Biochemist: The target is a bacterial NrdH-redoxin: MADTRLVIYSTPTCPYCKRAKEYLFRKGIPYAEHNVAADRDAAREMVKKSGQLSVPVITIDDKVIVGFNQTQLDRLLSTPRRALEPGAPSSGPGNNNRGLI

The starting antibody Fv, numbered sequentially along each chain, is: VH: QVQLVQSGAEVKKPGASVKLSCKASGYTFTDHHIHWVRQAPGQSLEWLGWILPSDGNTQYSQKFQDRVTITRDTSARTSYMELSSLRSGDTAVYFCARKTDNIYSLPLQYWGKGTLVTVSS VL: DIQMTQSPDSLAVSLGERATINCKSSQSLYNFLALKYLLAWYQQKPGQPPKVLIYWASTRLSGVPDRFSASGSGTDFTLTISSLQAADVAVYYCHQSAQFPPTFGQGTKVEIK

Co-folded model of the target and the binder:
């Protein structure tokens, strides 16, 4: 299992979920996927984390993102800097930097 | 019974910031998102963002993301909303709200009474 | 973002008569997890916060009088007050939570004729 700091909550028929997964694939970013239409515990977890029923919901470490927001994903995925600068030490998620919102 | 008690009215000048509070009681504060919604005079409701108090995760409206900050103090069972760089168009009543307990219904059932913020020169 | 458009902007209805409010969304509000349209109706009286009446397009919240009913599917939704009472004078909003961010209609003011 690759470094899966990213989880996507999705359904098979969700167009934004498909676009999010295509974006992650093109960027080479590993992710875990929960099909919330088939997995009731994952659906409950998604609602607990996000407070709402729409998909996709994407988590990166402890950060929760509702919907497919490519700009926000680009910012959050660059925070540890490993994918952009090989060998560079990463910044911890969850600091008080407003740019991570 | 769920209650959301909001801070009092504020009068601010353009360019200032305002920080509003919403104190929750009657439920486990950390288990439910707190939503912030505003309403300008004579206008519709406009969603600003939410916070989950257990982990401090926030989500903001794209329109406000550069000016709004939502925080919480779990020991005080209180959420705060700060809006910076105020302008006259920010004059509104600011509400905090919580969704129903039903996992799949999710209407905003519990509301504070709202806080009027007036921005005038 | 999903746009929510209500019609009319205001209406005046005689006591005891039917009031009908329409709401149209720019995209379908169906949610496959809930198997429902995630459309709610709120009532707001002056100086008060909104009060939810209907969720899932047609389900009355407990305690809401039977004269309030709602229907609709896809992108077209209707709130009906079968016999208007003085207590029903308010602004009514439709609201979607089917796609982030959640959005409200512009409101419909209901008055007594």

Structural biologist: Every structure here is predicted, and every binding outcome is computed from those structures rather than measured.

Biochemist: What does valine in place of heavy-chain Leu52 do?

Structural biologist: Predicted affinity is far lower. This CDR-H2 leucine only grazes target Lys48 and Lys49, yet the variant has no reliable pose. Such light contacts don't explain so large a loss.

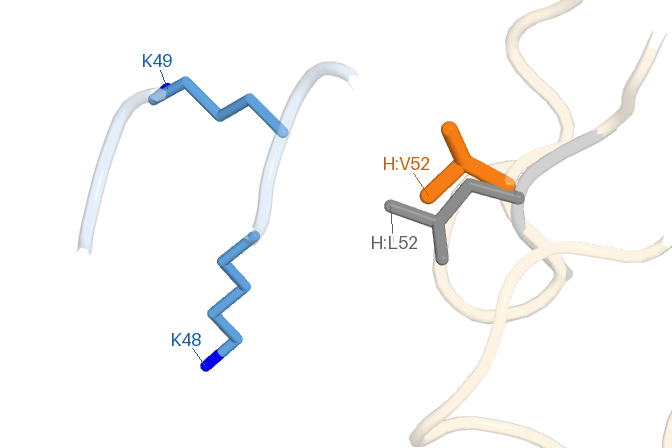
Valine in place of heavy-chain Leu52, overlaid on the earlier pose near target Lys48 and Lys49, with the old side chain gray, the new orange and the target blue. These views use one predicted model apiece and draw its polar contacts as dashes; the text counts only contacts that most of the models share.

Biochemist: And histidine in place of heavy-chain Tyr104, in CDR-H3?

Structural biologist: That gives higher predicted affinity, so it becomes the template for further swaps. Tyrosine rests against target Leu53. In a shifted pose, histidine meets target Val47, Gly51 and Gly99 and hydrogen-bonds to the Gly51 backbone. Its compact, polar ring plausibly suits that exposed loop.

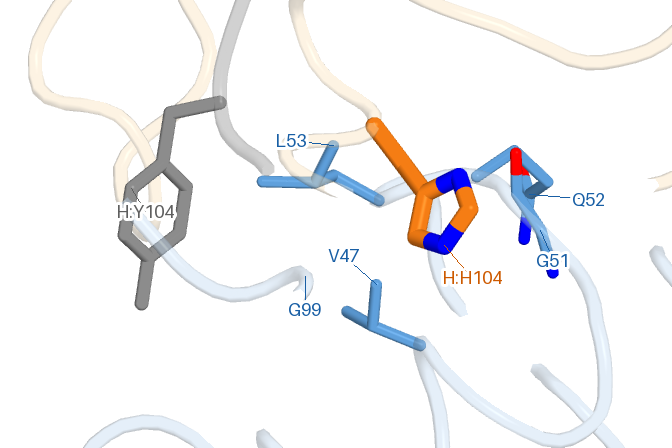
Histidine in place of heavy-chain Tyr104, shown in the new pose with target Val47, Gly51, Leu53 and Gly99.

Biochemist: Suppose aspartate replaces heavy-chain Asn102 and Pro107, leucine replaces heavy-chain His104, and serine replaces light-chain Asn31.

Structural biologist: Predicted affinity comes out lower. Leucine loses histidine's bond to target Gly51, serine in CDR-L1 loses a bond to the target Leu53 backbone, and neither CDR-H3 aspartate finds a steady partner. The pose shifts, gaining some packing but shedding three more backbone bonds. Those losses may matter, though no single swap can be blamed.

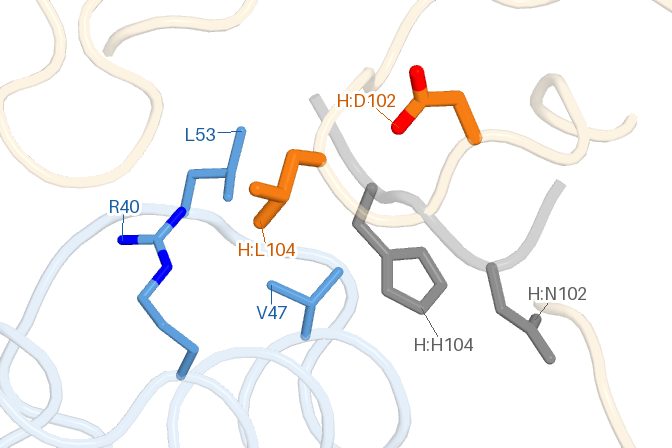
Leucine and aspartate in place of heavy-chain His104 and Asn102, with target Arg40, Val47 and Leu53.

Biochemist: What about glutamine in place of heavy-chain Leu106?

Structural biologist: Far lower predicted affinity, with no dependable pose. This CDR-H3 leucine has no lasting target contact in the template, so contacts offer no explanation.

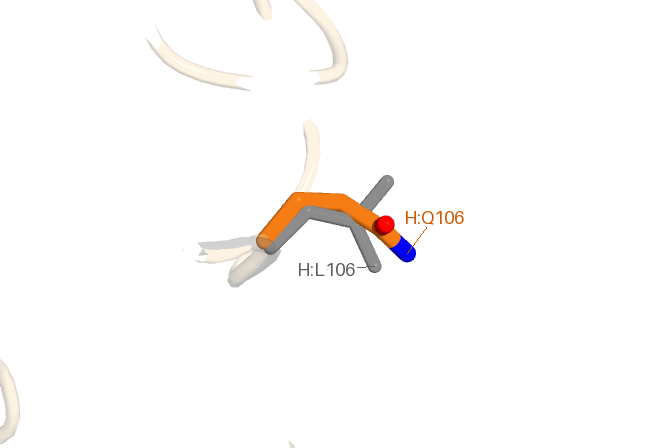
Glutamine in place of heavy-chain Leu106, overlaid on the earlier pose.

Biochemist: In the same loop, tyrosine in place of heavy-chain Ile103?

Structural biologist: Affinity is predicted to be lower. Isoleucine brushes target Ile101, whereas tyrosine leans on target Leu100. Meanwhile, heavy-chain His33 loses its packing against target Ser50, and heavy-chain Lys99 its bond to target Gly51. The bulky ring may reach the target's tail at the expense of the central site.

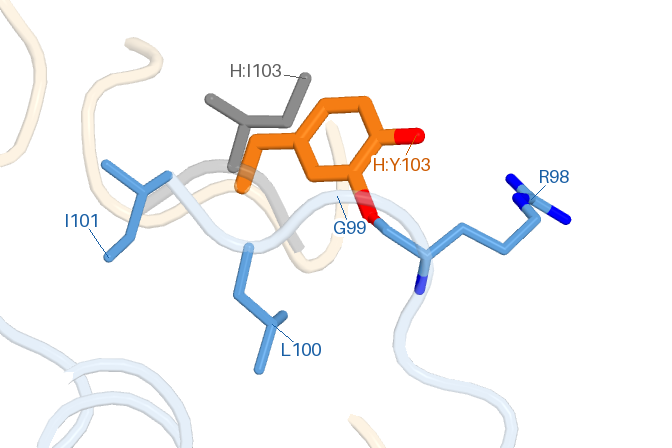
Tyrosine in place of heavy-chain Ile103, beside target Leu100 and Ile101.

Biochemist: How does asparagine fare in place of heavy-chain Lys99?

Structural biologist: Its predicted affinity is much lower. Lysine reaches from CDR-H3 to hydrogen-bond with the target Gly51 backbone, and the variant cannot be placed with confidence. Asparagine may be too short to keep that bond, with nothing here to compensate.

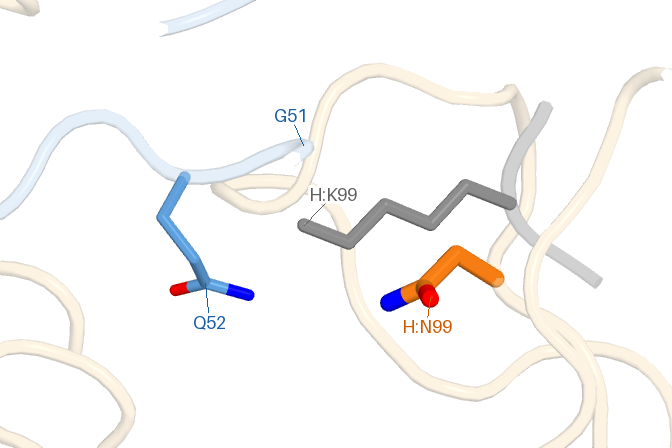
Asparagine in place of heavy-chain Lys99, with target Gly51 and Gln52.

Biochemist: And asparagine in place of heavy-chain Leu52?

Structural biologist: Predicted affinity is higher, and this becomes the template, retaining heavy-chain His104. Where leucine skims target Lys48 and Lys49, asparagine hydrogen-bonds to the Lys49 backbone. That probably explains the gain, since neither a leucine nor a valine side chain can make such a bond.

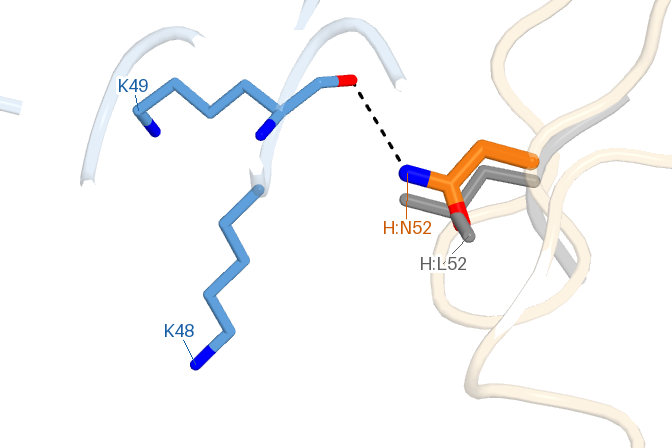
Asparagine in place of heavy-chain Leu52, with target Lys48 and Lys49.

Biochemist: What happens with tryptophan in place of light-chain Phe100?

Structural biologist: The variant has far lower predicted affinity and no convincing pose. The CDR-L3 phenylalanine lies against target Val66, a hydrophobic contact that may leave no room for a larger ring.

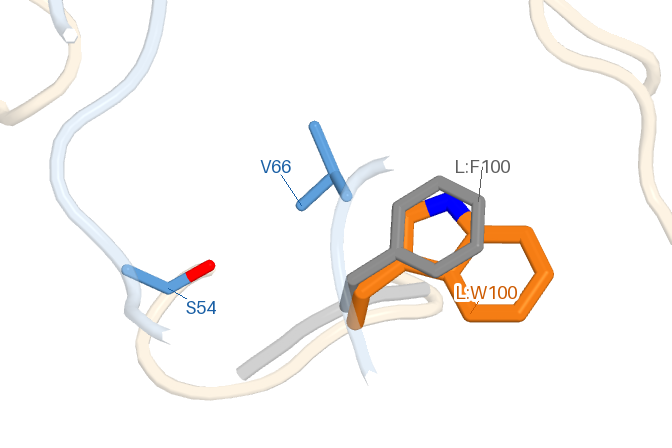
Tryptophan in place of light-chain Phe100, overlaid on the earlier pose near target Ser54 and Val66.

Biochemist: Glycine in place of heavy-chain Ser105?

Structural biologist: Again, predicted affinity is much lower, and the pose is uncertain. Serine makes only glancing contact with target Leu53, which explains little. Glycine might leave CDR-H3 too flexible.

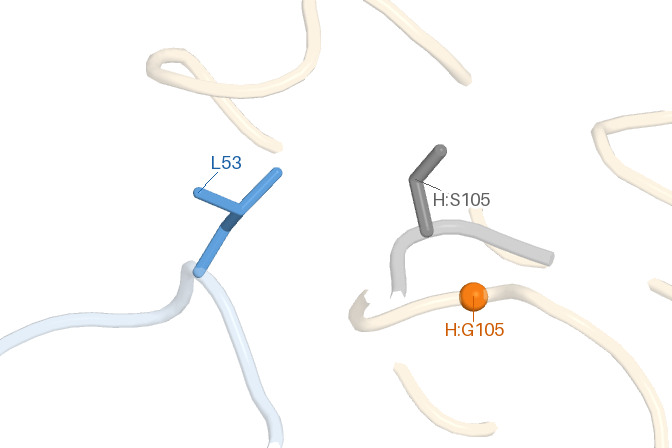
Glycine in place of heavy-chain Ser105, near target Leu53.

Biochemist: Take leucine in place of both heavy-chain Asn52 and His104, aspartate in place of heavy-chain Asn102, and serine in place of light-chain Asn31.

Structural biologist: Together they lower predicted affinity. The leucines and serine give up backbone bonds to target Lys49, Gly51 and Leu53, while aspartate, like the asparagine before it, has no stable contact. The pose shifts and other contacts are traded, with heavy-chain Gln59 gaining a bond to target Val64 and heavy-chain His33 losing one to target Ser50. The net loss of backbone bonds is a likely cause.

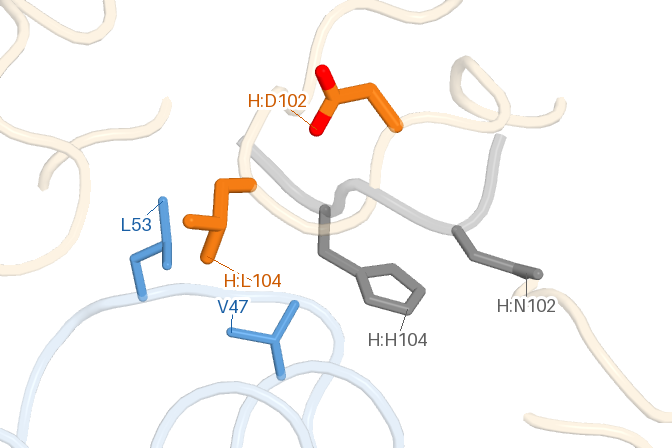
Leucine and aspartate in place of heavy-chain His104 and Asn102, with target Val47 and Leu53.

Biochemist: What of phenylalanine, tyrosine and methionine in place of heavy-chain Asn57, Thr58 and Ser105, respectively, plus isoleucine in place of light-chain Phe100?

Structural biologist: Predicted affinity ends up far lower, without a trustworthy pose. In the template's CDR-H2, the asparagine bonds to the backbone of target Asp62 and Val64, and the threonine's own backbone bonds to target Lys63. The serine grazes target Leu53, and the light-chain phenylalanine covers target Val66. Losing the amide could be costly, but the four effects cannot be separated.

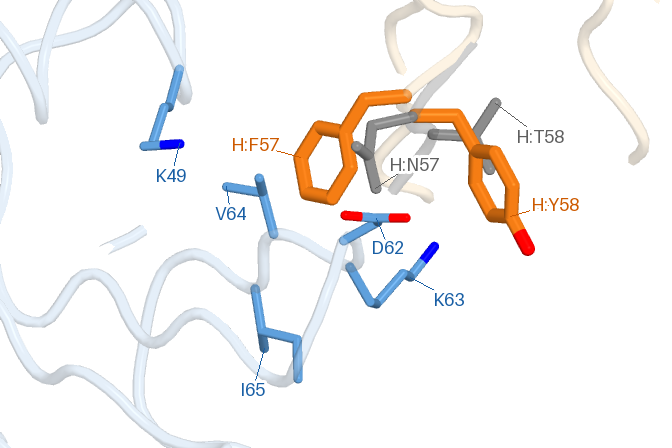
Phenylalanine and tyrosine in place of heavy-chain Asn57 and Thr58, overlaid on the earlier pose near target Asp62, Lys63 and Val64.

Biochemist: And asparagine and glutamate in place of heavy-chain His33 and His104, with glycine and phenylalanine in place of light-chain Ala34 and Gln99?

Structural biologist: Much lower predicted affinity, and no clear placement. The histidines, in CDR-H1 and CDR-H3, bond to the backbone of target Ser50 and Gly51 in the template. The alanine brushes target Leu53, and the glutamine meets target Tyr16. Charged glutamate cannot donate a hydrogen bond to a backbone carbonyl, which is one possible cause among several.

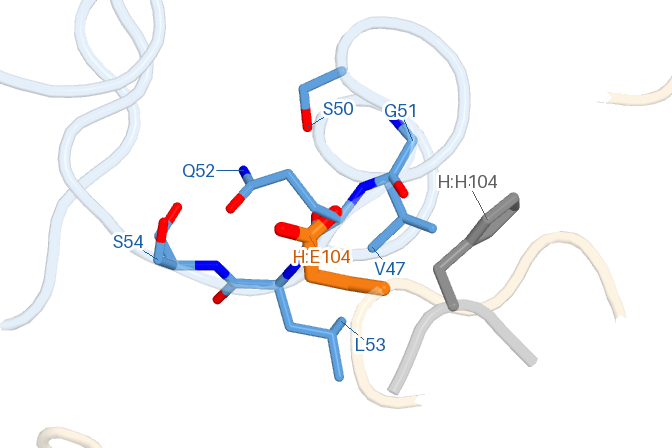
Glutamate in place of heavy-chain His104, overlaid on the earlier pose near target Val47, Ser50 and Gly51.

Biochemist: What does methionine do in place of heavy-chain Ile103?

Structural biologist: Predicted affinity is essentially unchanged, so the template keeps isoleucine. Neither side chain engages the target consistently in this setting.

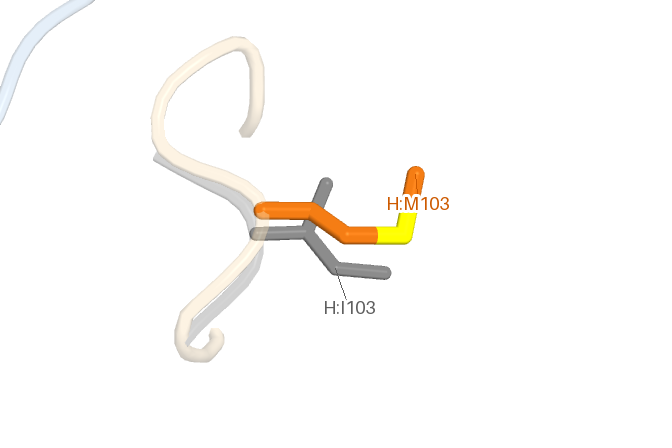
Methionine in place of heavy-chain Ile103.

Biochemist: Arginine in place of light-chain Phe100?

Structural biologist: That sends predicted affinity far lower and leaves no reliable pose. A charged side chain is probably a poor substitute for the phenyl ring against target Val66. Given the tryptophan result, both size and hydrophobicity seem to matter.

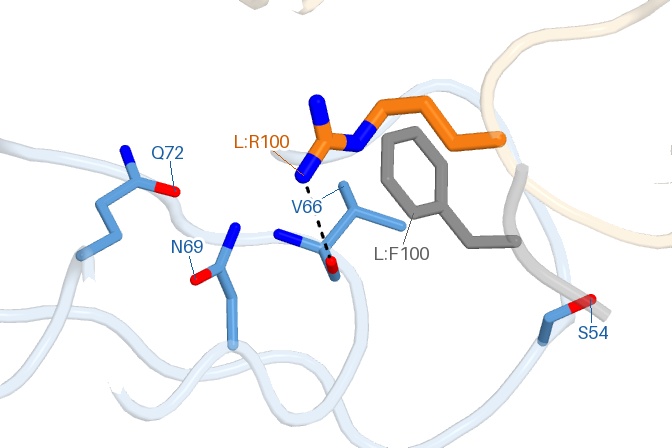
Arginine in place of light-chain Phe100, with target Ser54, Val66, Asn69 and Gln72.

Biochemist: How about leucine, methionine, tyrosine and glutamine in place of heavy-chain Lys99, Ile103, His104 and Leu106, respectively?

Structural biologist: This variant has higher predicted affinity, and all four swaps enter the template. The pose shifts. The lysine and histidine bonds to the target Gly51 backbone disappear, and leucine only skims that residue, but glutamine now bonds there. Glutamine, tyrosine and light-chain Leu38 gather against target Leu53, while methionine gains contact with target Val47. Heavy-chain Trp50 leaves target Val66, and light-chain Gln99 leaves target Tyr16.

On their own in earlier templates, the glutamine gives far lower predicted affinity and the methionine changes little. The swaps therefore appear to depend on their surroundings, with glutamine perhaps taking over a vacated bonding role.

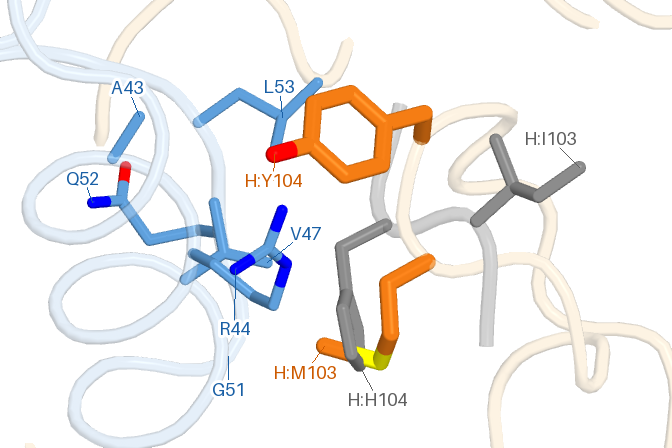
Tyrosine and methionine in place of heavy-chain His104 and Ile103, with target Val47, Gly51 and Leu53.

Biochemist: And proline in place of light-chain Leu38?

Structural biologist: Predicted affinity is far lower, with no settled pose. This CDR-L1 leucine sits against target Leu53. Proline probably removes that hydrophobic contact and may distort the loop's backbone.

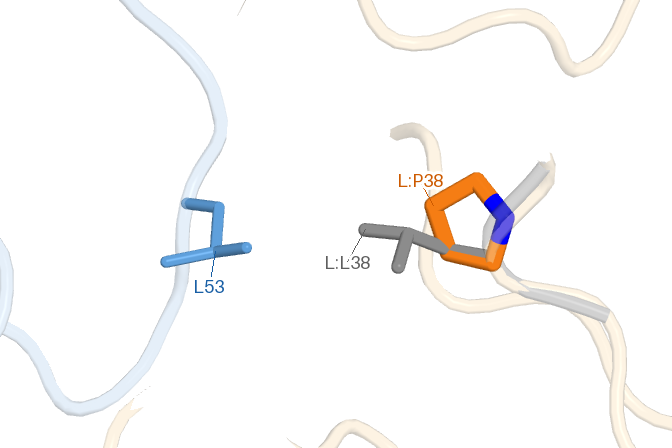
Proline in place of light-chain Leu38, overlaid on the earlier pose near target Leu53.

Biochemist: Which design is best overall?

Structural biologist: The template carrying heavy-chain Asn52, Leu99, Met103 and Gln106, with heavy-chain Tyr104 restored and the light chain unchanged. Its predicted affinity is far higher than the starting design's, and its modelled interface is moderately confident.

Its sequence is: VH: QVQLVQSGAEVKKPGASVKLSCKASGYTFTDHHIHWVRQAPGQSLEWLGWINPSDGNTQYSQKFQDRVTITRDTSARTSYMELSSLRSGDTAVYFCARLTDNMYSQPLQYWGKGTLVTVSS VL: DIQMTQSPDSLAVSLGERATINCKSSQSLYNFLALKYLLAWYQQKPGQPPKVLIYWASTRLSGVPDRFSASGSGTDFTLTISSLQAADVAVYYCHQSAQFPPTFGQGTKVEIK

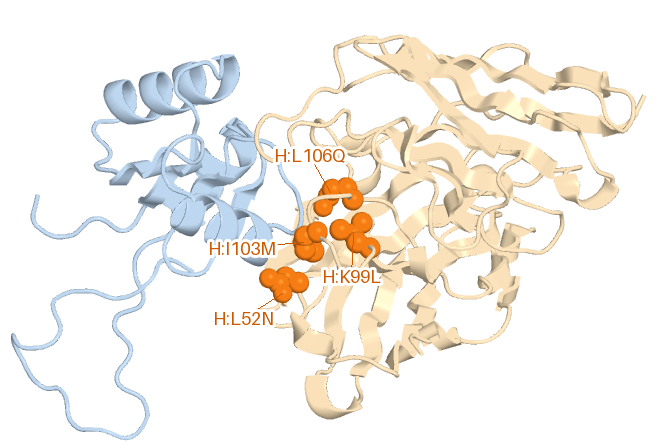
The whole final complex, with the target pale blue, the binder pale orange and side chains that differ from the start as orange spheres.

Biochemist: So what does this target want from a binder?

Structural biologist: The predictions favor polar side chains that bond to its backbone: heavy-chain Asn52 to target Lys49, heavy-chain His33 to target Ser50, heavy-chain Gln106 to target Gly51, heavy-chain Asn57 to target Asp62 and Val64, and light-chain Asn31 to target Leu53.

They also favor hydrophobic packing around those bonds. Heavy-chain Tyr104 and light-chain Leu33 and Leu38 surround target Leu53, heavy-chain Met103 meets target Val47, and light-chain Phe100 covers target Val66.

They disfavor giving up backbone bonds without replacement, tryptophan or arginine at light-chain 100, proline at light-chain 38, and valine, tyrosine and glycine at heavy-chain 52, 103 and 105, respectively. Heavy-chain positions 99, 103, 104 and 106 are best chosen together, because the preferred side chain at one appears to depend on the others.